A phenylalanine, set in a helix between an isoleucine and a histidine, is the landmark of this site on an AraC/XylS-type helix-turn-helix domain protein from Alphaproteobacteria.

Target sequence: MRRVLAYIEEHLADDIAVADLANVACLSIFHFTRAFAATMGVPPHRYVSQRRLENAKAMIAAGRASLSEIALDCQFSSQSSFTRAFRRAVGMTPAEYRETLR

Starting binder, a 63-residue minibinder: MSEAFRRLLRRSLRIHREEGVSAAEAARRAARSEDDQDELEDEFGALFDDDALEEMLEEFARQ

Modelled complex:
Amino acid sequence: MRRVLAYIEEHLADDIAVADLANVACLSIFHFTRAFAATMGVPPHRYVSQRRLENAKAMIAAGRASLSEIALDCQFSSQSSFTRAFRRAVGMTPAEYRETLR
Amino acid sequence: MSEAFRRLLRRSLRIHREEGVSAAEAARRAARSEDDQDELEDEFGALFDDDALEEMLEEFARQ
Repeated sequence: MRRVLAYIEEHLADDIAVADLANVACLSIFHFTRAFAATMGVPPHRYVSQRRLENAKAMIAAGRASLSEIALDCQFSSQSSFTRAFRRAVGMTPAEYRETLR
Repeated sequence: MSEAFRRLLRRSLRIHREEGVSAAEAARRAARSEDDQDELEDEFGALFDDDALEEMLEEFARQ
């Protein structure tokens, strides 16, 4: 699992396919997703999203990009999916978080 | 693997086999709510590789 985590950290700014992670682990995709969840406590792409959301917090604090631009930069499929993931990880929406910084 | 995700895989497999659509299309049809879409995204991310999803469904069927 250490090689998988290192791969994720090195590619946070790039697309990360679950097949690539499974290959790094030398497992089928089915076995990889089960092993990852058993070890890490979360699904593989939820973990990736949590790592990307730390970057999103910094971008919100900088105040230079819209929430939709930040969602795309962090590789979310939409602003809606970004908002849901951010709320799960941070405990408030990105808009609410931005208000706490004013 | 969550129970919700197992249900999504079972529905996806049924649709894939019975309707003859691609694995990715079957998963899209099986996902009926935003919660279902979140489950798929949490496992595979925003980009579904059709071959990867087919491999997942075939392996799931063997379990």

The structures and binding calls here all come from prediction, and none has been measured. Each mutant is made from, and compared with, the template, meaning the best design so far. The first template is the starting binder, which has no reliable modelled pose.

The substitution A46E, in a binder loop, would impair recognition of the target. True? Not true; recognition is predicted to improve. A defined complex appears, with E46 hydrogen-bonding to target H45, including through backbone. A polar partner for the histidine, which the alanine side chain cannot supply, may help settle the pose. This mutant becomes the template.

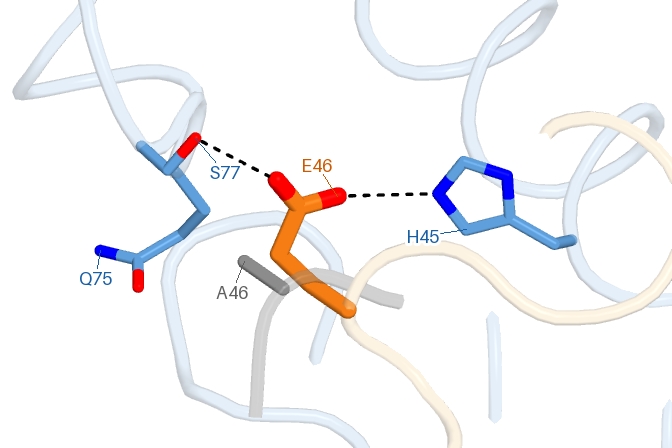
A46E near target H45, Q75 and S77, with the old side chain in gray, the new one in orange and target residues in blue. Throughout, dashed lines are the polar contacts of just the one model drawn; the text counts only contacts that most of the models share.

What is the expected outcome of E59K, in the binder's fourth helix? Binding is likely much impaired relative to the template. E59 rests against target F30, whereas the lysine mutant finds no dependable pose. A positive charge may be unwelcome on this arginine-rich target.

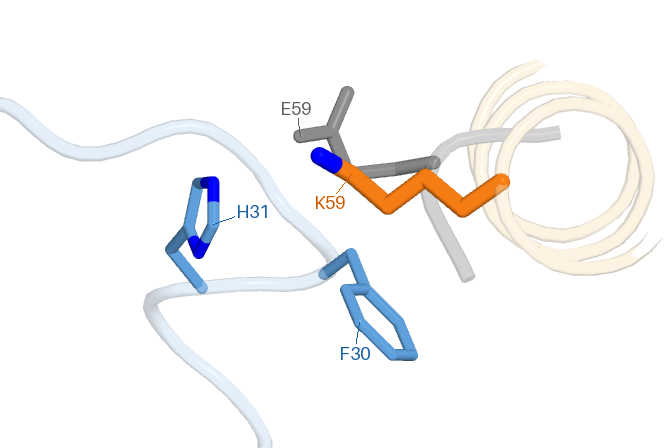
E59K beside target F30 and H31.

True or false: E43W, in the third helix, would favor binding. False; predicted binding is about the same. E43 forms a salt bridge with target R34 and touches P43. Tryptophan gives up that bridge but spreads over target T33, A37, P43 and P44. Binder D38 gains salt bridges to R84 and R88, while some contacts with H45 and V18 disappear. Gains and losses seem to cancel, and the template stays.

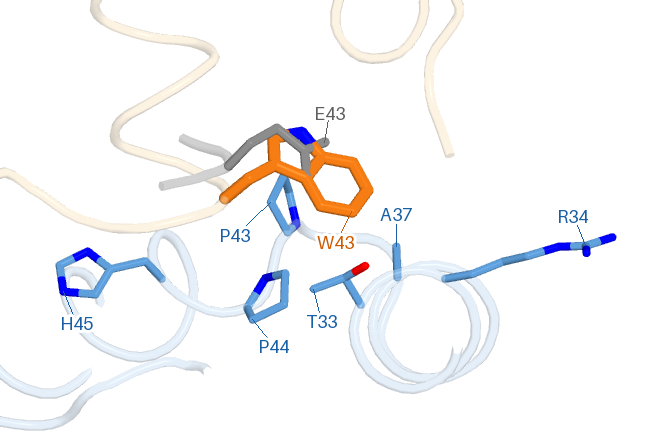
E43W with target T33, R34, A37, P43 and P44.

Does pairing D38E in the third helix with A52L in the fourth compromise binding? Yes, severely, according to the prediction. In the template, D38 lies against target R88 and A52 just grazes V18 and I29; the mutant has no convincing pose. Leucine may be too bulky there, but the two effects cannot be separated.

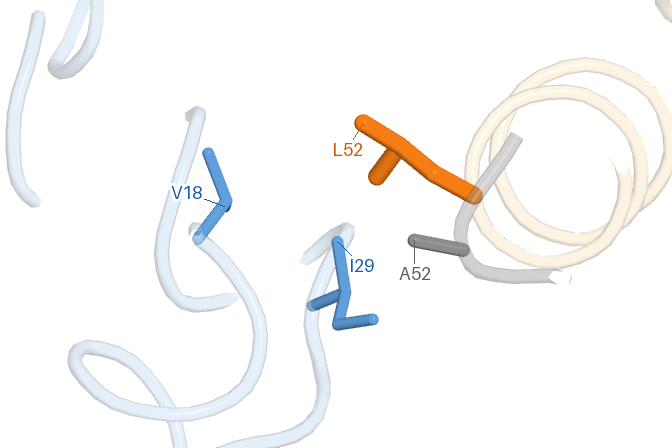
A52L facing target V18 and I29.

What consequence does D38N have for binding? Essentially none is predicted. Asparagine leans on target R88 as aspartate does, although binder E46 loses its backbone hydrogen bond to H45. The negative charge at position 38 therefore appears dispensable. The template is unchanged.

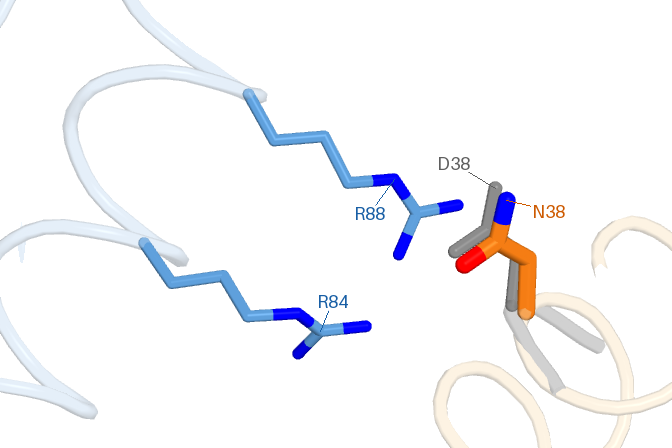
D38N near target R84 and R88.

Combining E41L in the third helix with E59P in the fourth would impair recognition. True? True; the modelled loss is large. E41 normally touches target H45 and makes a backbone hydrogen bond to it, while E59 meets F30. No reliable pose survives. Proline could disrupt the fourth helix, though the leucine may share responsibility.

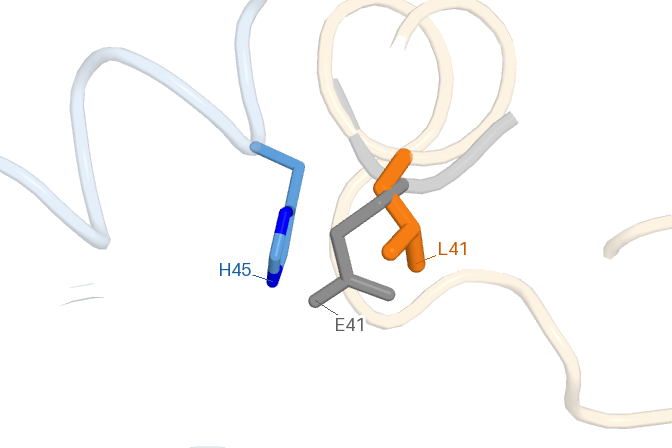
E41L beside target H45, with the mutant laid onto the template's pose.

How is E41K expected to compare with the template? Binding is likely far weaker. The glutamate's contacts with target H45 give way to an uncertain placement of the whole binder. Charge reversal is a plausible cause, since this part of the binder lies near target R84 and R88.

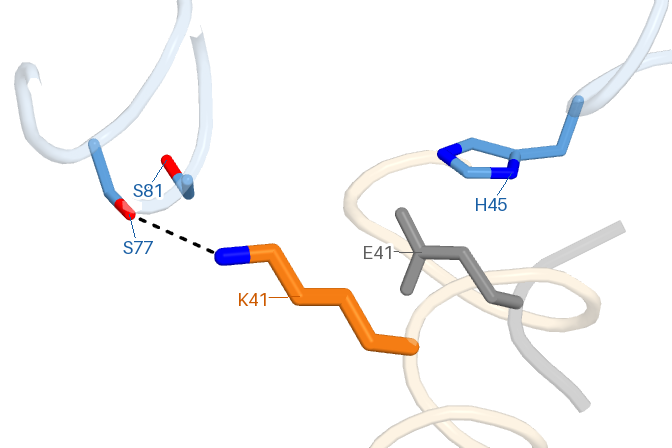
E41K with target H45, S77 and S81.

True or false: E43Y together with M56E, in the fourth helix, would favor binding. False; the pair is predicted to disfavor it. Tyrosine trades the R34 salt bridge for packing on target T33 and P43, while E56 keeps methionine's contact with F30 and pairs with R34 itself. The pose shifts: binder M1 leaves F30, and E41 leaves H45. New salt bridges from binder D38 and E41 to the R84/R88 patch evidently fail to compensate, though neither substitution can be singled out.

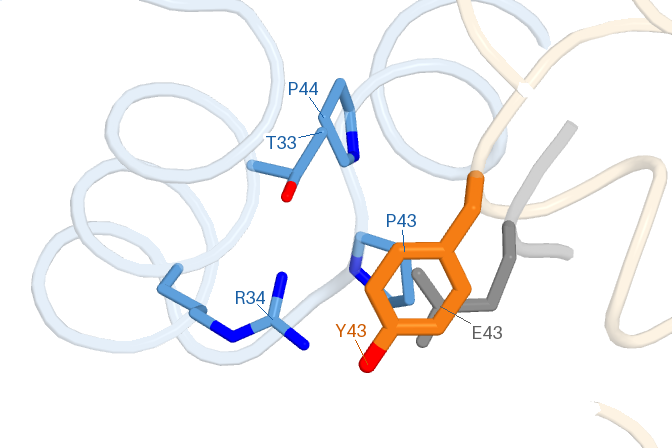
E43Y among target T33, R34, P43 and P44.

Does E43F with F60L, in the fourth helix, compromise binding? Yes, computed binding is weaker. F43 covers target T33, P43 and P44 in place of the R34 salt bridge, but L60 only brushes F30, against which the original phenylalanine packs. Again M1 leaves F30 and E41 leaves H45, while D38 and E41 pair with R84. Thinner coverage of F30 may be the cost, although F60L is not tested alone.

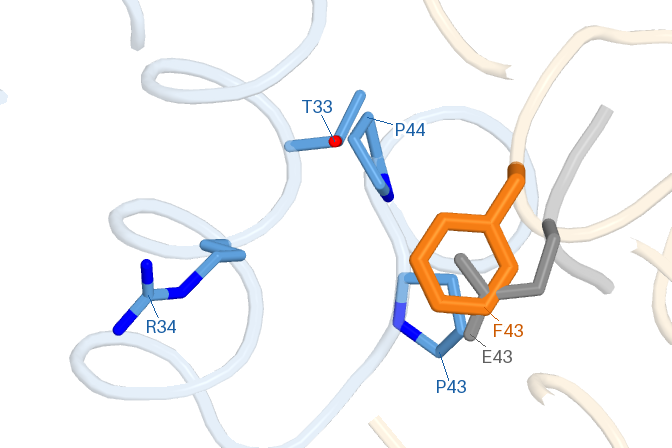
E43F with target T33, R34, P43 and P44.

What does A52I do to binding? Predicted binding becomes much weaker. Alanine makes only glancing contact with target V18 and I29, and with isoleucine no trustworthy pose remains. Together with the earlier leucine mutant, this suggests a gap too tight for a larger, branched side chain.

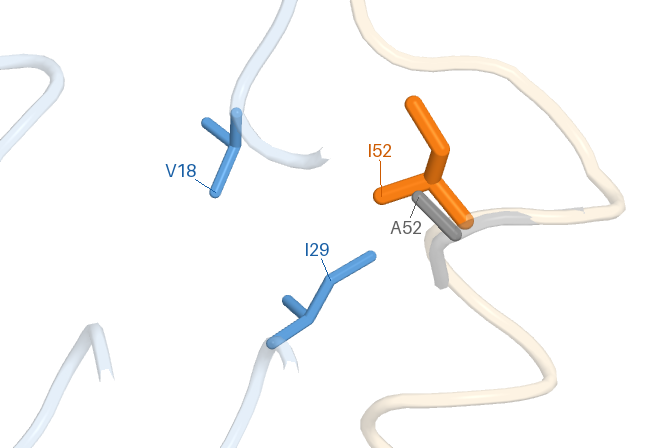
A52I facing target V18 and I29.

F44Q, in the third helix, would impair recognition. True? True; recognition is predicted to suffer greatly. F44 scarcely reaches target H45, so that contact hardly explains why the mutant loses its defined pose. Position 44 may need a hydrophobic side chain, perhaps to support the binder's own fold.

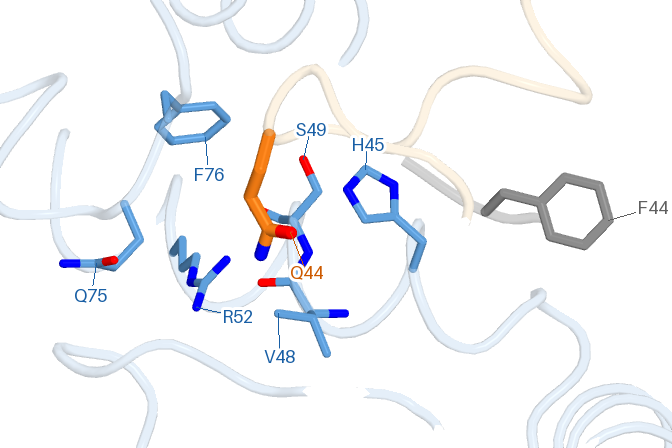
F44Q near target H45, V48 and F76, with the mutant laid onto the template's pose.

What outcome is expected from D38W? Binding is likely improved. Aspartate rests on target R88, whereas tryptophan lies against both R84 and R88, and a broad aromatic ring suits the flat, charged ends of arginines. Binder D42 also gains a backbone-to-backbone hydrogen bond with H45 as E46 loses its backbone bond there. This mutant becomes the template.

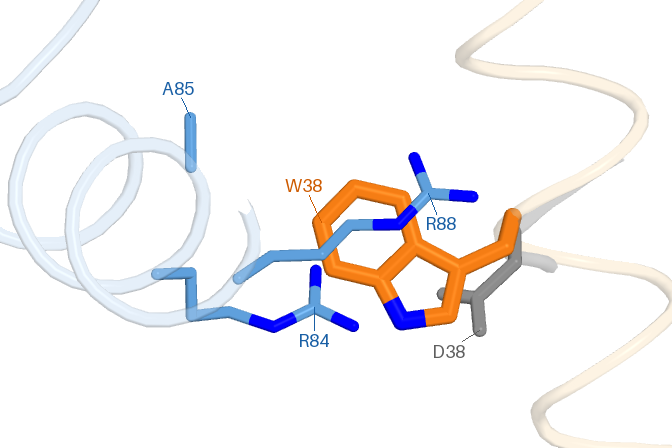
D38W against target R84, A85 and R88.

True or false: E43Y with F44M would favor binding. True, as modelled. Tyrosine again exchanges the R34 salt bridge for target T33 and P43, and M44 packs against V18 where phenylalanine merely skimmed H45. Binder W38 extends to A85, E41 leaves H45 for a salt bridge with R84, and E46 hydrogen-bonds to S81, while L47 loses touch with target I16. Better nonpolar packing may be responsible, but the credit belongs to the pair. Both substitutions enter the template.

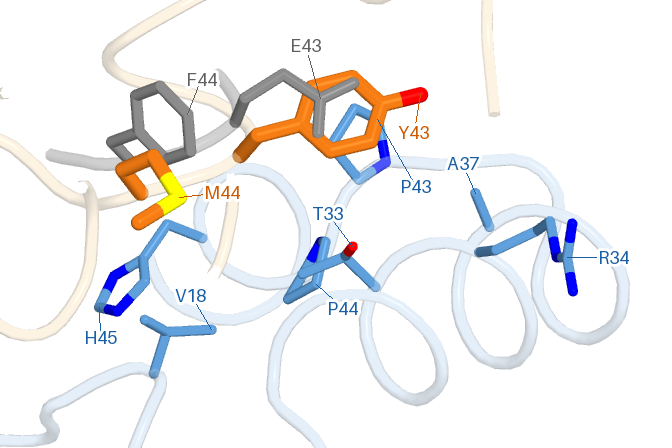
E43Y and F44M with target V18, T33, P43 and H45.

Does Y43L compromise binding? Yes, the prediction is far poorer. Tyrosine sits on target T33 and P43, and the leucine mutant has no dependable pose. Hydrophobicity alone seems insufficient in this template; leucine lacks the reach and the flat ring that can lie against a proline.

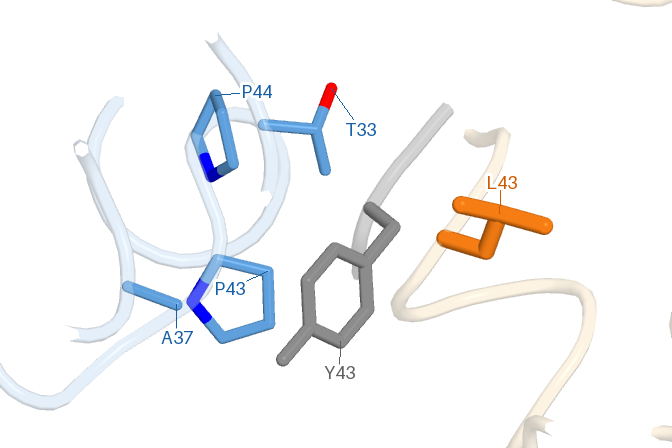
Y43L near target T33, A37, P43 and P44.

What consequence does E59I have? Binding is expected to be about unchanged. In the current template, E59 touches target F30 and hydrogen-bonds to H31; isoleucine keeps only the F30 contact. Neither the hydrogen bond nor the negative charge looks essential, which suggests that the earlier trouble comes from adding lysine rather than removing glutamate. The template retains E59.

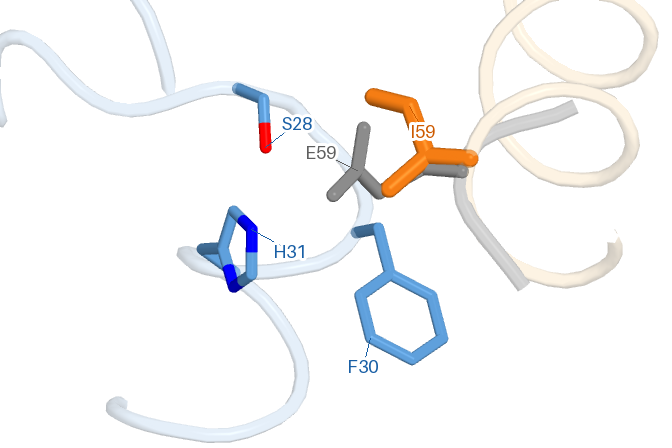
E59I beside target S28, F30 and H31.

Y43D would impair recognition. True? True, and the computed drop is large. The ring's packing on target T33 and P43 goes, along with any reliable pose. Glutamate serves here in earlier templates, but the shorter aspartate may be unable either to reach R34 or to cover this patch.

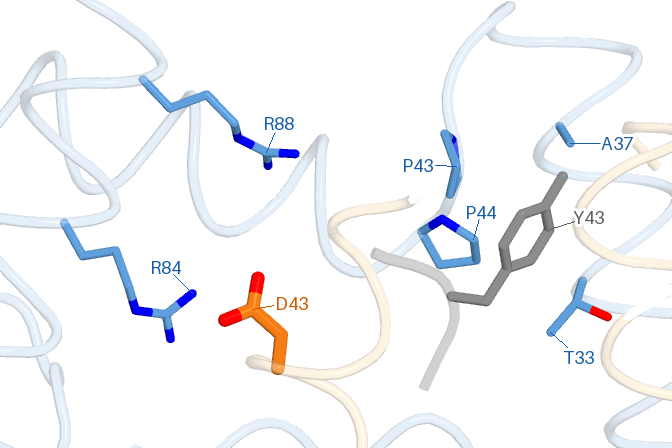
Y43D near target T33, A37, P43 and P44, with the mutant laid onto the template's pose.

What is the expected outcome of E41Q together with L53F, in the fourth helix? Binding is likely improved. Q41 gives up the salt bridge with target R84 and only grazes H45, while neither leucine nor phenylalanine at 53 touches the target consistently. The contacts do not explain the gain, and it cannot be assigned to either substitution. Both are carried forward.

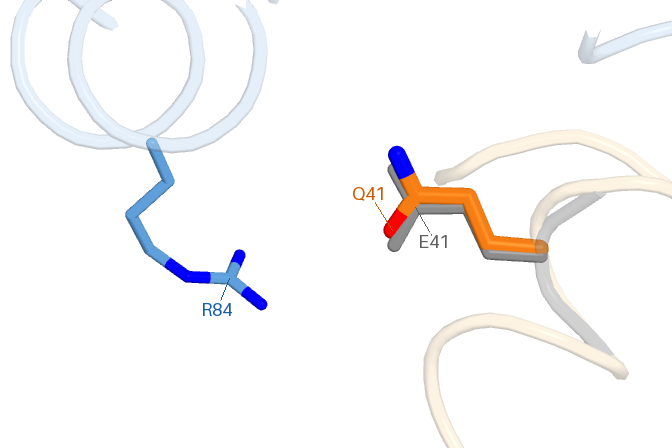
E41Q near target R84.

This last mutant is the best design overall, with a confidently modelled interface and far better predicted binding than the start. It carries D38W, E41Q, E43Y, F44M, A46E and L53F.

Final binder: MSEAFRRLLRRSLRIHREEGVSAAEAARRAARSEDDQWELQDYMGELFDDDAFEEMLEEFARQ

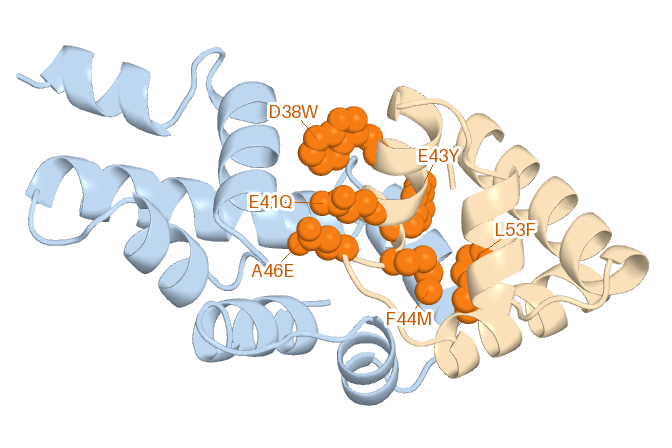
The final complex, with the target in pale blue, the binder in pale orange and the side chains that differ from the start as orange spheres.

For this target, the predictions favor an interface carried by the binder's third and fourth helices and the loop between them. They favor tryptophan at 38 against target R84, A85 and R88, and tyrosine at 43 on T33 and P43, paired with methionine at 44 against V18. Glutamate at 46 supplies hydrogen bonds, finally to target S77 and S81. Binder D42, never varied, forms salt bridges with R46 and R88 and backbone hydrogen bonds with H45 and R46. Target F30 is surrounded by binder M1, M56, E59, F60 and Q63; hydrophobic side chains at 56 and 60 look worth keeping, while 59 accepts glutamate or isoleucine. Glutamine at 41 is favored in company with phenylalanine at 53.

The same predictions argue against lysine at 41 or 59, bulky branched replacements for A52, glutamine at 44, and leucine or aspartate in place of Y43. Proline in the fourth helix is also suspect, although it is tried only alongside another substitution.